Interviewer: The starting design is a nanobody against the HMA domain of Arabidopsis thaliana heavy metal-associated isoprenylated plant protein 9.

Target: LTTVELSVNMHCQACADQLKKKILKMRGVQTTVTEHTTGKVIVTGTMDAEKLVDYVYRRTKKQAR

Starting design: QVQLQESGGGLVQPGGSLRLSCAASGYPLDRYTNNWVRQAPGEGREWVSGISSDGRVKYYADSVKGRFTIARDNVKNTLYLLMDSLKSDDTAVYYCARANRLSTDLRDFDYWGQGTQVTVSS

Modelled complex:
Amino acid sequence: LTTVELSVNMHCQACADQLKKKILKMRGVQTTVTEHTTGKVIVTGTMDAEKLVDYVYRRTKKQAR
Amino acid sequence: QVQLQESGGGLVQPGGSLRLSCAASGYPLDRYTNNWVRQAPGEGREWVSGISSDGRVKYYADSVKGRFTIARDNVKNTLYLLMDSLKSDDTAVYYCARANRLSTDLRDFDYWGQGTQVTVSS
């Protein structure tokens, strides 16, 4: 098991909740905590860390997709 | 020439704390993923923690989650491992290592330091 902590700018609670729901659907993810006030996304599981990081930053405001 | 030099190891009681340092030369730490790996007596090497090139991603093995913190100082070009709540199971030689991507697979690590001994005993 690996715990990955990402720093992510999230503007609101709804943004954090939506991101959490999408991360939980990824293969190998066990738990996810998203905290919009601190900008932290903490994911624990057997997932590929590089793929997780790519996904999160593609889906956040910084990648504007 | 790429070189990695660990320091800060020592003897500590259970529950104690240590800070390990890894001074890098020959490359800037913020261009690569940087990792800590440990090897206990008679065991294989175990990945412990890593930090992404931009510092926005930190990752930890489950065995050290909540107790160890990886950090980096880009001005000093130095990687750190802050170890709290140490247990006898943490006794090992600790290495820093470089990779081109986020990975917990030691085969992806291309440069290694010489290691620093951490011993946790009562």

How does it sit?

Designer: Every structure and outcome here is computed rather than measured, with effects drawn from comparing predicted interfaces. Numbering is sequential along each chain, not by an antibody scheme.

The binder's CDR2 and adjoining framework lie along a target strand: binder R56, K58, Y60 and D62 form backbone hydrogen bonds with target S7, E5, T3 and L1, respectively. Binder V57 nestles against target L6, V53 and Y57, and binder Y59 covers target T2 and V4. From CDR3, R101 forms a salt bridge with E50 on a target helix, while L102 rests against target E50 and V53.

Interviewer: If the binder acquires T33V and R56L, which way does binding move?

Designer: Upward, most likely, making this variant the current lead. In CDR2, leucine keeps the backbone bond to target S7 and leans on that residue instead of target Y57. Binder R101 loses its salt bridge. Position 33, in CDR1, has no lasting target contact before or after, so the contacts leave the gain unexplained.

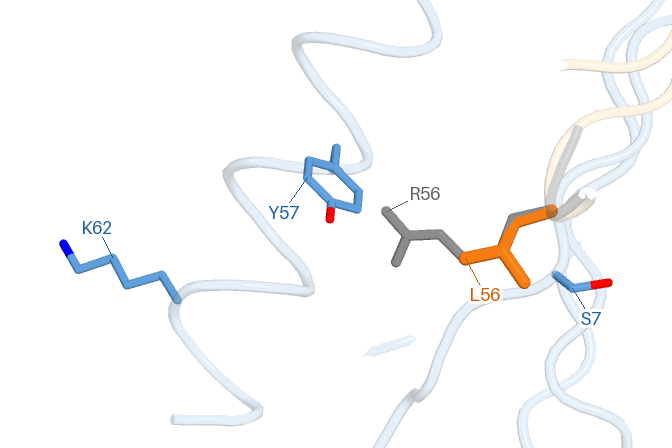
R56L is shown with target S7, Y57 and K62, the old side chain gray, the new one orange and the target residues blue. Here and below, any dashes link polar atoms that lie close in one sampled model; the text counts only contacts that most of the models share.

Interviewer: Rate the reversal L56R: helps, hurts, or neutral?

Designer: Neutral, by prediction, so the current lead keeps leucine. Arginine retains the backbone bond and returns to target Y57. Binder R101 regains its bridge to target E50, while binder L102 loses a contact with target A49. Since this variant differs from the start only by T33V, that substitution probably supplies the earlier gain, perhaps by shaping the binder's loops.

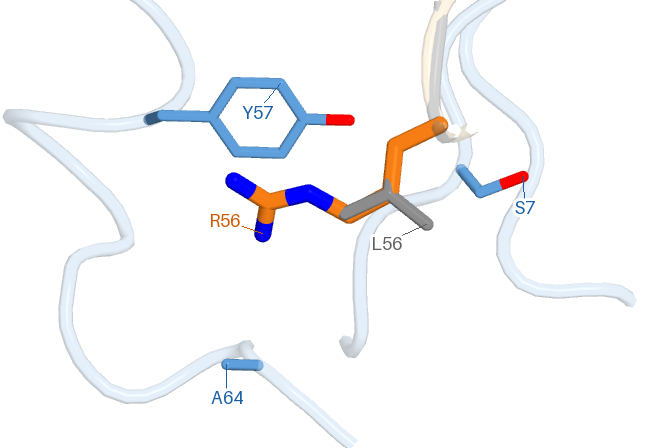
L56R is shown with target S7, Y57 and A64.

Interviewer: Is V57H a gain-of-affinity substitution?

Designer: No, predicted affinity falls sharply. This CDR2 valine sits against target L6 and V53, a hydrophobic patch between strand and helix. With histidine, the binder cannot be placed reliably. A larger, polar ring is plausibly a poor fit there, and valine stays.

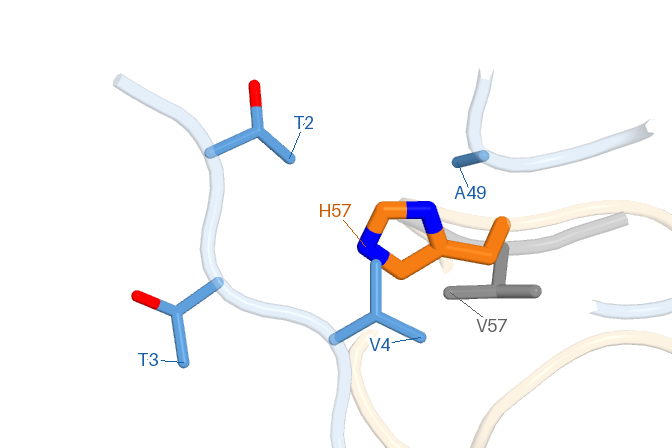
V57H is shown with target T2, T3, V4 and A49, the old binder laid onto the new pose.

Interviewer: Assess whether D54M together with L56R damages binding.

Designer: It does; modelled binding suffers, and neither is kept. Binder D54, in CDR2, only grazes target Y57, and methionine finds no stable partner. Arginine keeps the backbone bond to target S7 without leucine's packing. Because L56R alone is neutral, D54M is the likely cause; this loop position may prefer a small polar residue.

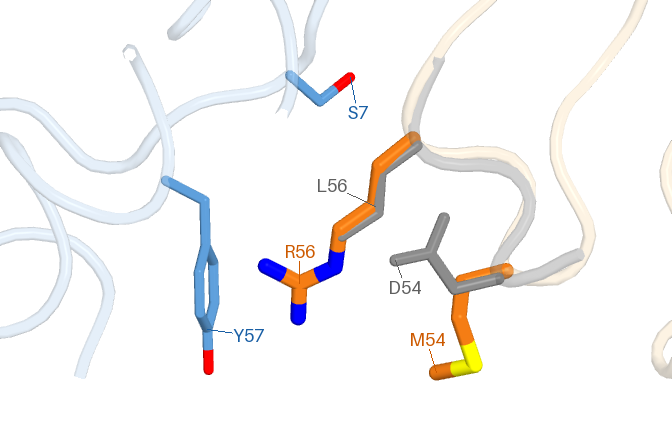
D54M and L56R are shown with target S7 and Y57.

Interviewer: I only have budget for variants that improve binding. Does R101I qualify?

Designer: It doesn't; predicted binding drops steeply, so arginine stays. In the current lead it merely brushes target E50, yet isoleucine leaves the binder's placement uncertain. A branched hydrophobic residue may suit this acidic area poorly, though so light a contact hardly explains so large a loss.

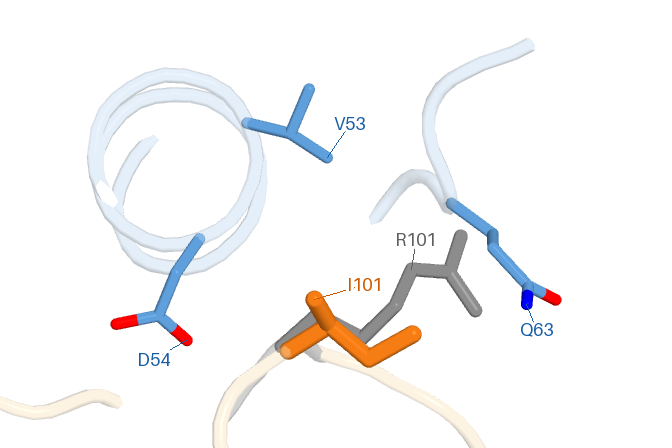
R101I is shown with target V53, D54 and Q63, the old binder laid onto the new pose.

Interviewer: Suppose the current lead acquires K58N. Where does binding go?

Designer: Downward, most likely, so lysine remains. Both residues make the backbone bond to target E5, and the variant even adds a hydrogen bond from binder D54 to target Y57 and restores binder R101's bridge to target E50. The contacts don't account for the decline. Lysine's charge near E5, or its greater tendency to form strands, may matter.

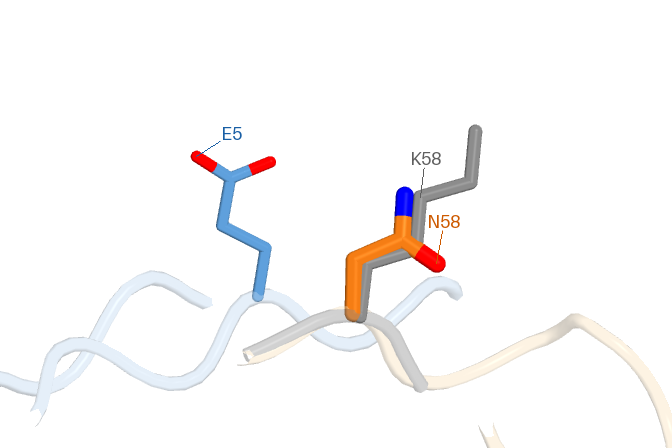
K58N is shown with target E5.

Interviewer: Does Y59T help, hurt, or make no difference?

Designer: It makes little predicted difference, and the current lead is unchanged. The smaller threonine keeps this CDR2 position against target V4 but no longer reaches target T2. Elsewhere, binder K65 gains a hydrogen bond to target T44, and binder L102 leaves target A49. The aromatic ring appears dispensable.

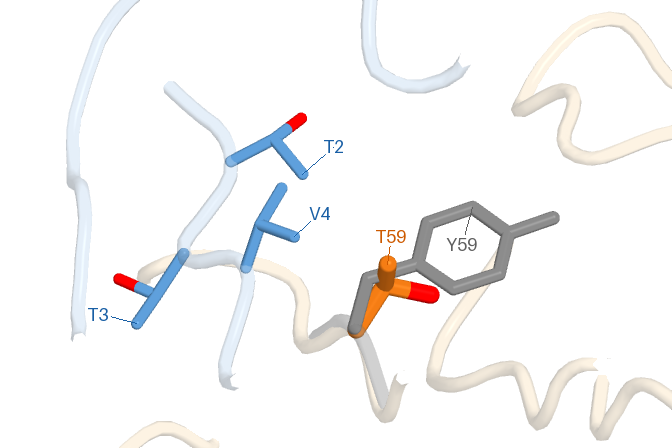
Y59T is shown with target T2, T3 and V4.

Interviewer: Does P28T bring a gain in affinity?

Designer: Yes, computed affinity improves slightly, and this becomes the current lead. Neither residue at this CDR1 position holds on to the target. However, binder D54 gains a hydrogen bond to target Y57, and binder R101 forms a salt bridge with target D48. Replacing a rigid proline may let the loops settle differently.

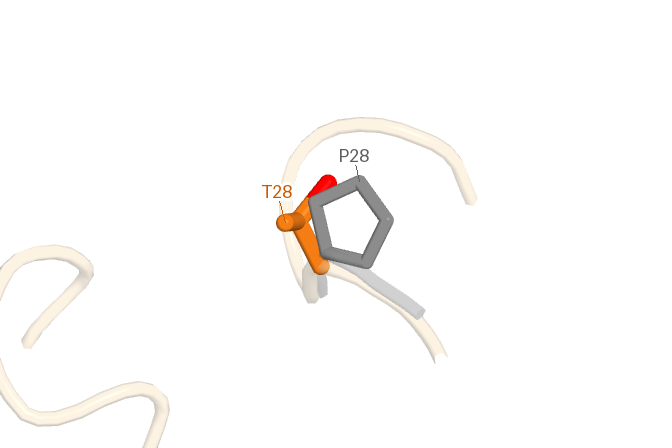
P28T is shown, with no target residue close enough to be drawn.

Interviewer: Does Y59W damage binding?

Designer: It does; binding is predicted to weaken, so tyrosine stays. Tryptophan still covers target T2 and V4, adds a hydrogen bond to T2 and reaches target A49. But binder L102 loses both A49 and its backbone hydrogen bond to target E50, while binder R101 switches from target D48 to E50. The bigger ring seems to make its contacts at CDR3's expense.

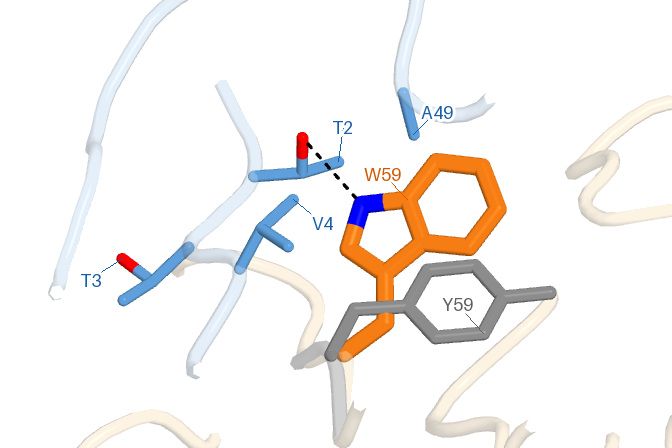
Y59W is shown with target T2, T3, V4 and A49.

Interviewer: Does T28A with V33T earn a place in my budget?

Designer: It doesn't; expected binding goes down, and both are dropped. Neither position engages the target steadily, before or after. Binder S53 picks up hydrogen bonds and packing with target R65, but binder D54 loses its bond to target Y57, and binder L102 loses target A49 and its bond to E50. The decline fits the earlier case for V33, though this pair doesn't separate the two effects.

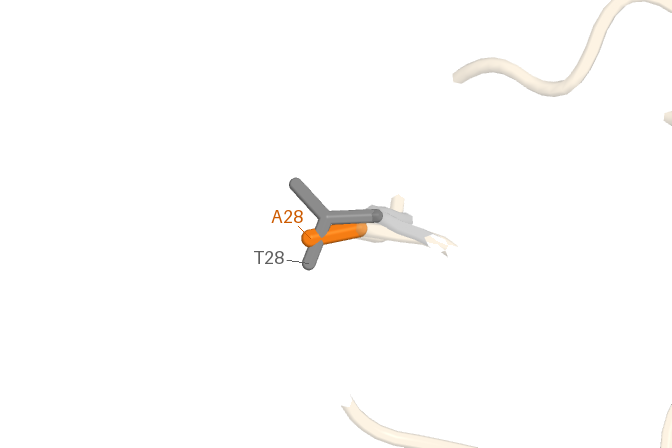
T28A is shown, with no target residue near enough to appear.

Interviewer: If the current lead takes on R101N, which way does binding move?

Designer: Far downward, in the prediction, so arginine stays. It bridges to target D48 and lies against target E50, whereas the shorter, neutral asparagine only hydrogen-bonds to E50. Binder S53, D54 and L102 change contacts as in the previous variant. With isoleucine also faring badly, I infer that arginine's length and charge suit this acidic patch.

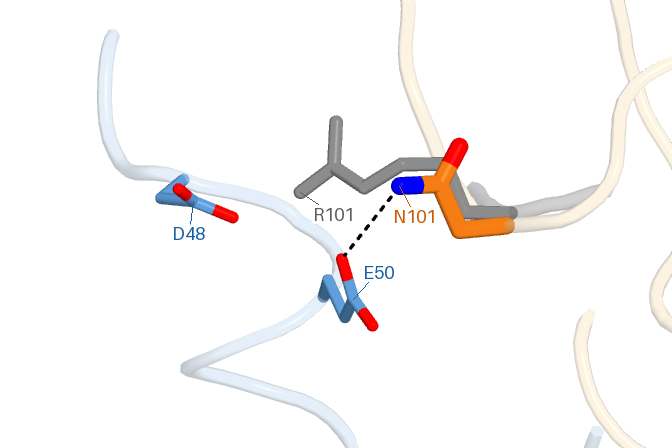
R101N is shown with target D48 and E50.

Interviewer: How do you rate L102F: helpful, harmful, or neutral?

Designer: Slightly helpful to predicted binding, and it joins the current lead. Leucine touches target A49, E50 and V53, with a backbone hydrogen bond to E50; phenylalanine touches only A49. Binder Y59 trades target T2 for A49, while binder D54's hydrogen bond and R101's salt bridge disappear. Aromatic rings may fit well around the small alanine, but the contacts don't clearly explain the gain.

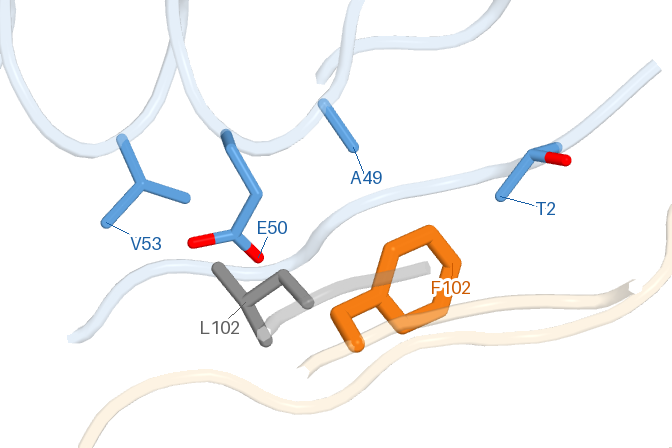
L102F is shown with target T2, A49, E50 and V53.

Interviewer: Is L56F with K58H a gain-of-affinity pair?

Designer: No, it greatly reduces modelled affinity, and neither is carried forward. Binder L56 in the current lead has backbone hydrogen bonds to target S7 and Y57 and rests against Y57. Phenylalanine gives those up for target K62, A64 and R65, and binder D54 forms a salt bridge with K62. Histidine keeps the backbone bond to target E5. Disturbed strand pairing or lysine's lost charge could be responsible, so neither substitution can be singled out.

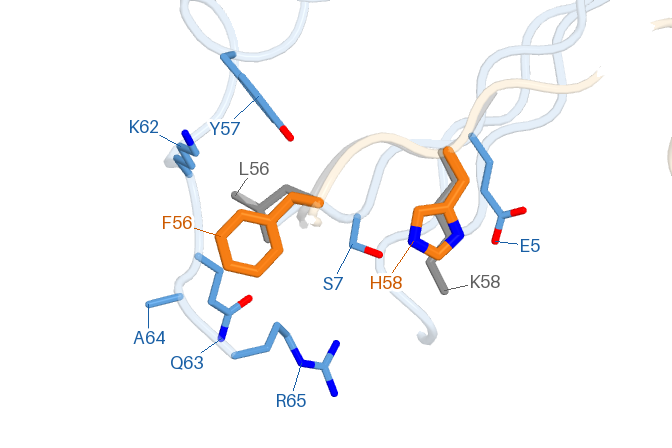
L56F and K58H are shown with target residues including E5, S7, Y57, K62 and R65.

Interviewer: Assess whether K58Y harms binding.

Designer: It does; predicted binding suffers badly, and lysine is retained. Where lysine pairs with the backbone of target E5, the tyrosine variant has no dependable pose to inspect. Tyrosine forms strands readily, so the loss of a flexible, positive side chain better fits all the results at binder position 58, although no salt bridge to E5 appears.

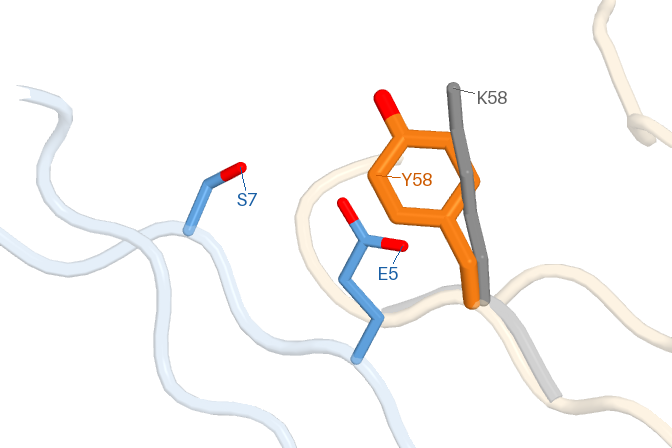
K58Y is shown with target E5 and S7.

Interviewer: Which design comes out best overall?

Designer: The one carrying P28T, T33V, R56L and L102F: QVQLQESGGGLVQPGGSLRLSCAASGYTLDRYVNNWVRQAPGEGREWVSGISSDGLVKYYADSVKGRFTIARDNVKNTLYLLMDSLKSDDTAVYYCARANRFSTDLRDFDYWGQGTQVTVSS

Its predicted binding is far better than the starting design's, with moderate confidence in the modelled interface.

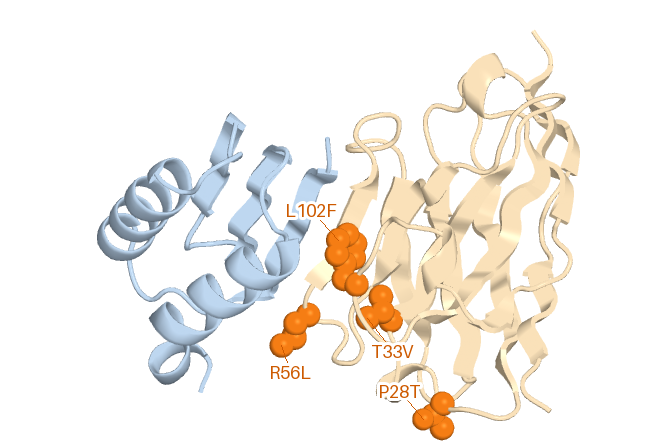
The final complex shows the target in pale blue and the binder in pale orange, with side chains that differ from the start as orange spheres.

Interviewer: What does this target want from a binder?

Designer: The predictions favor backbone pairing from binder positions 56, 58, 60 and 62 to target S7, E5, T3 and L1, flanked by framework W47 and K65. Along that binder stretch, they favor leucine or arginine at 56, a compact hydrophobic valine at 57, lysine at 58, and tyrosine or threonine at 59.

In CDR3, they favor arginine at 101 near target D48 and E50, even though it has no steady contact in the final design, and a hydrophobic residue at 102 against target A49, with phenylalanine slightly ahead. Binder V33 and, modestly, T28 appear to help indirectly.

They argue against methionine at binder position 54, tryptophan at 59 and, above all, histidine at 57 or giving up the long, positive side chains at 58 and 101.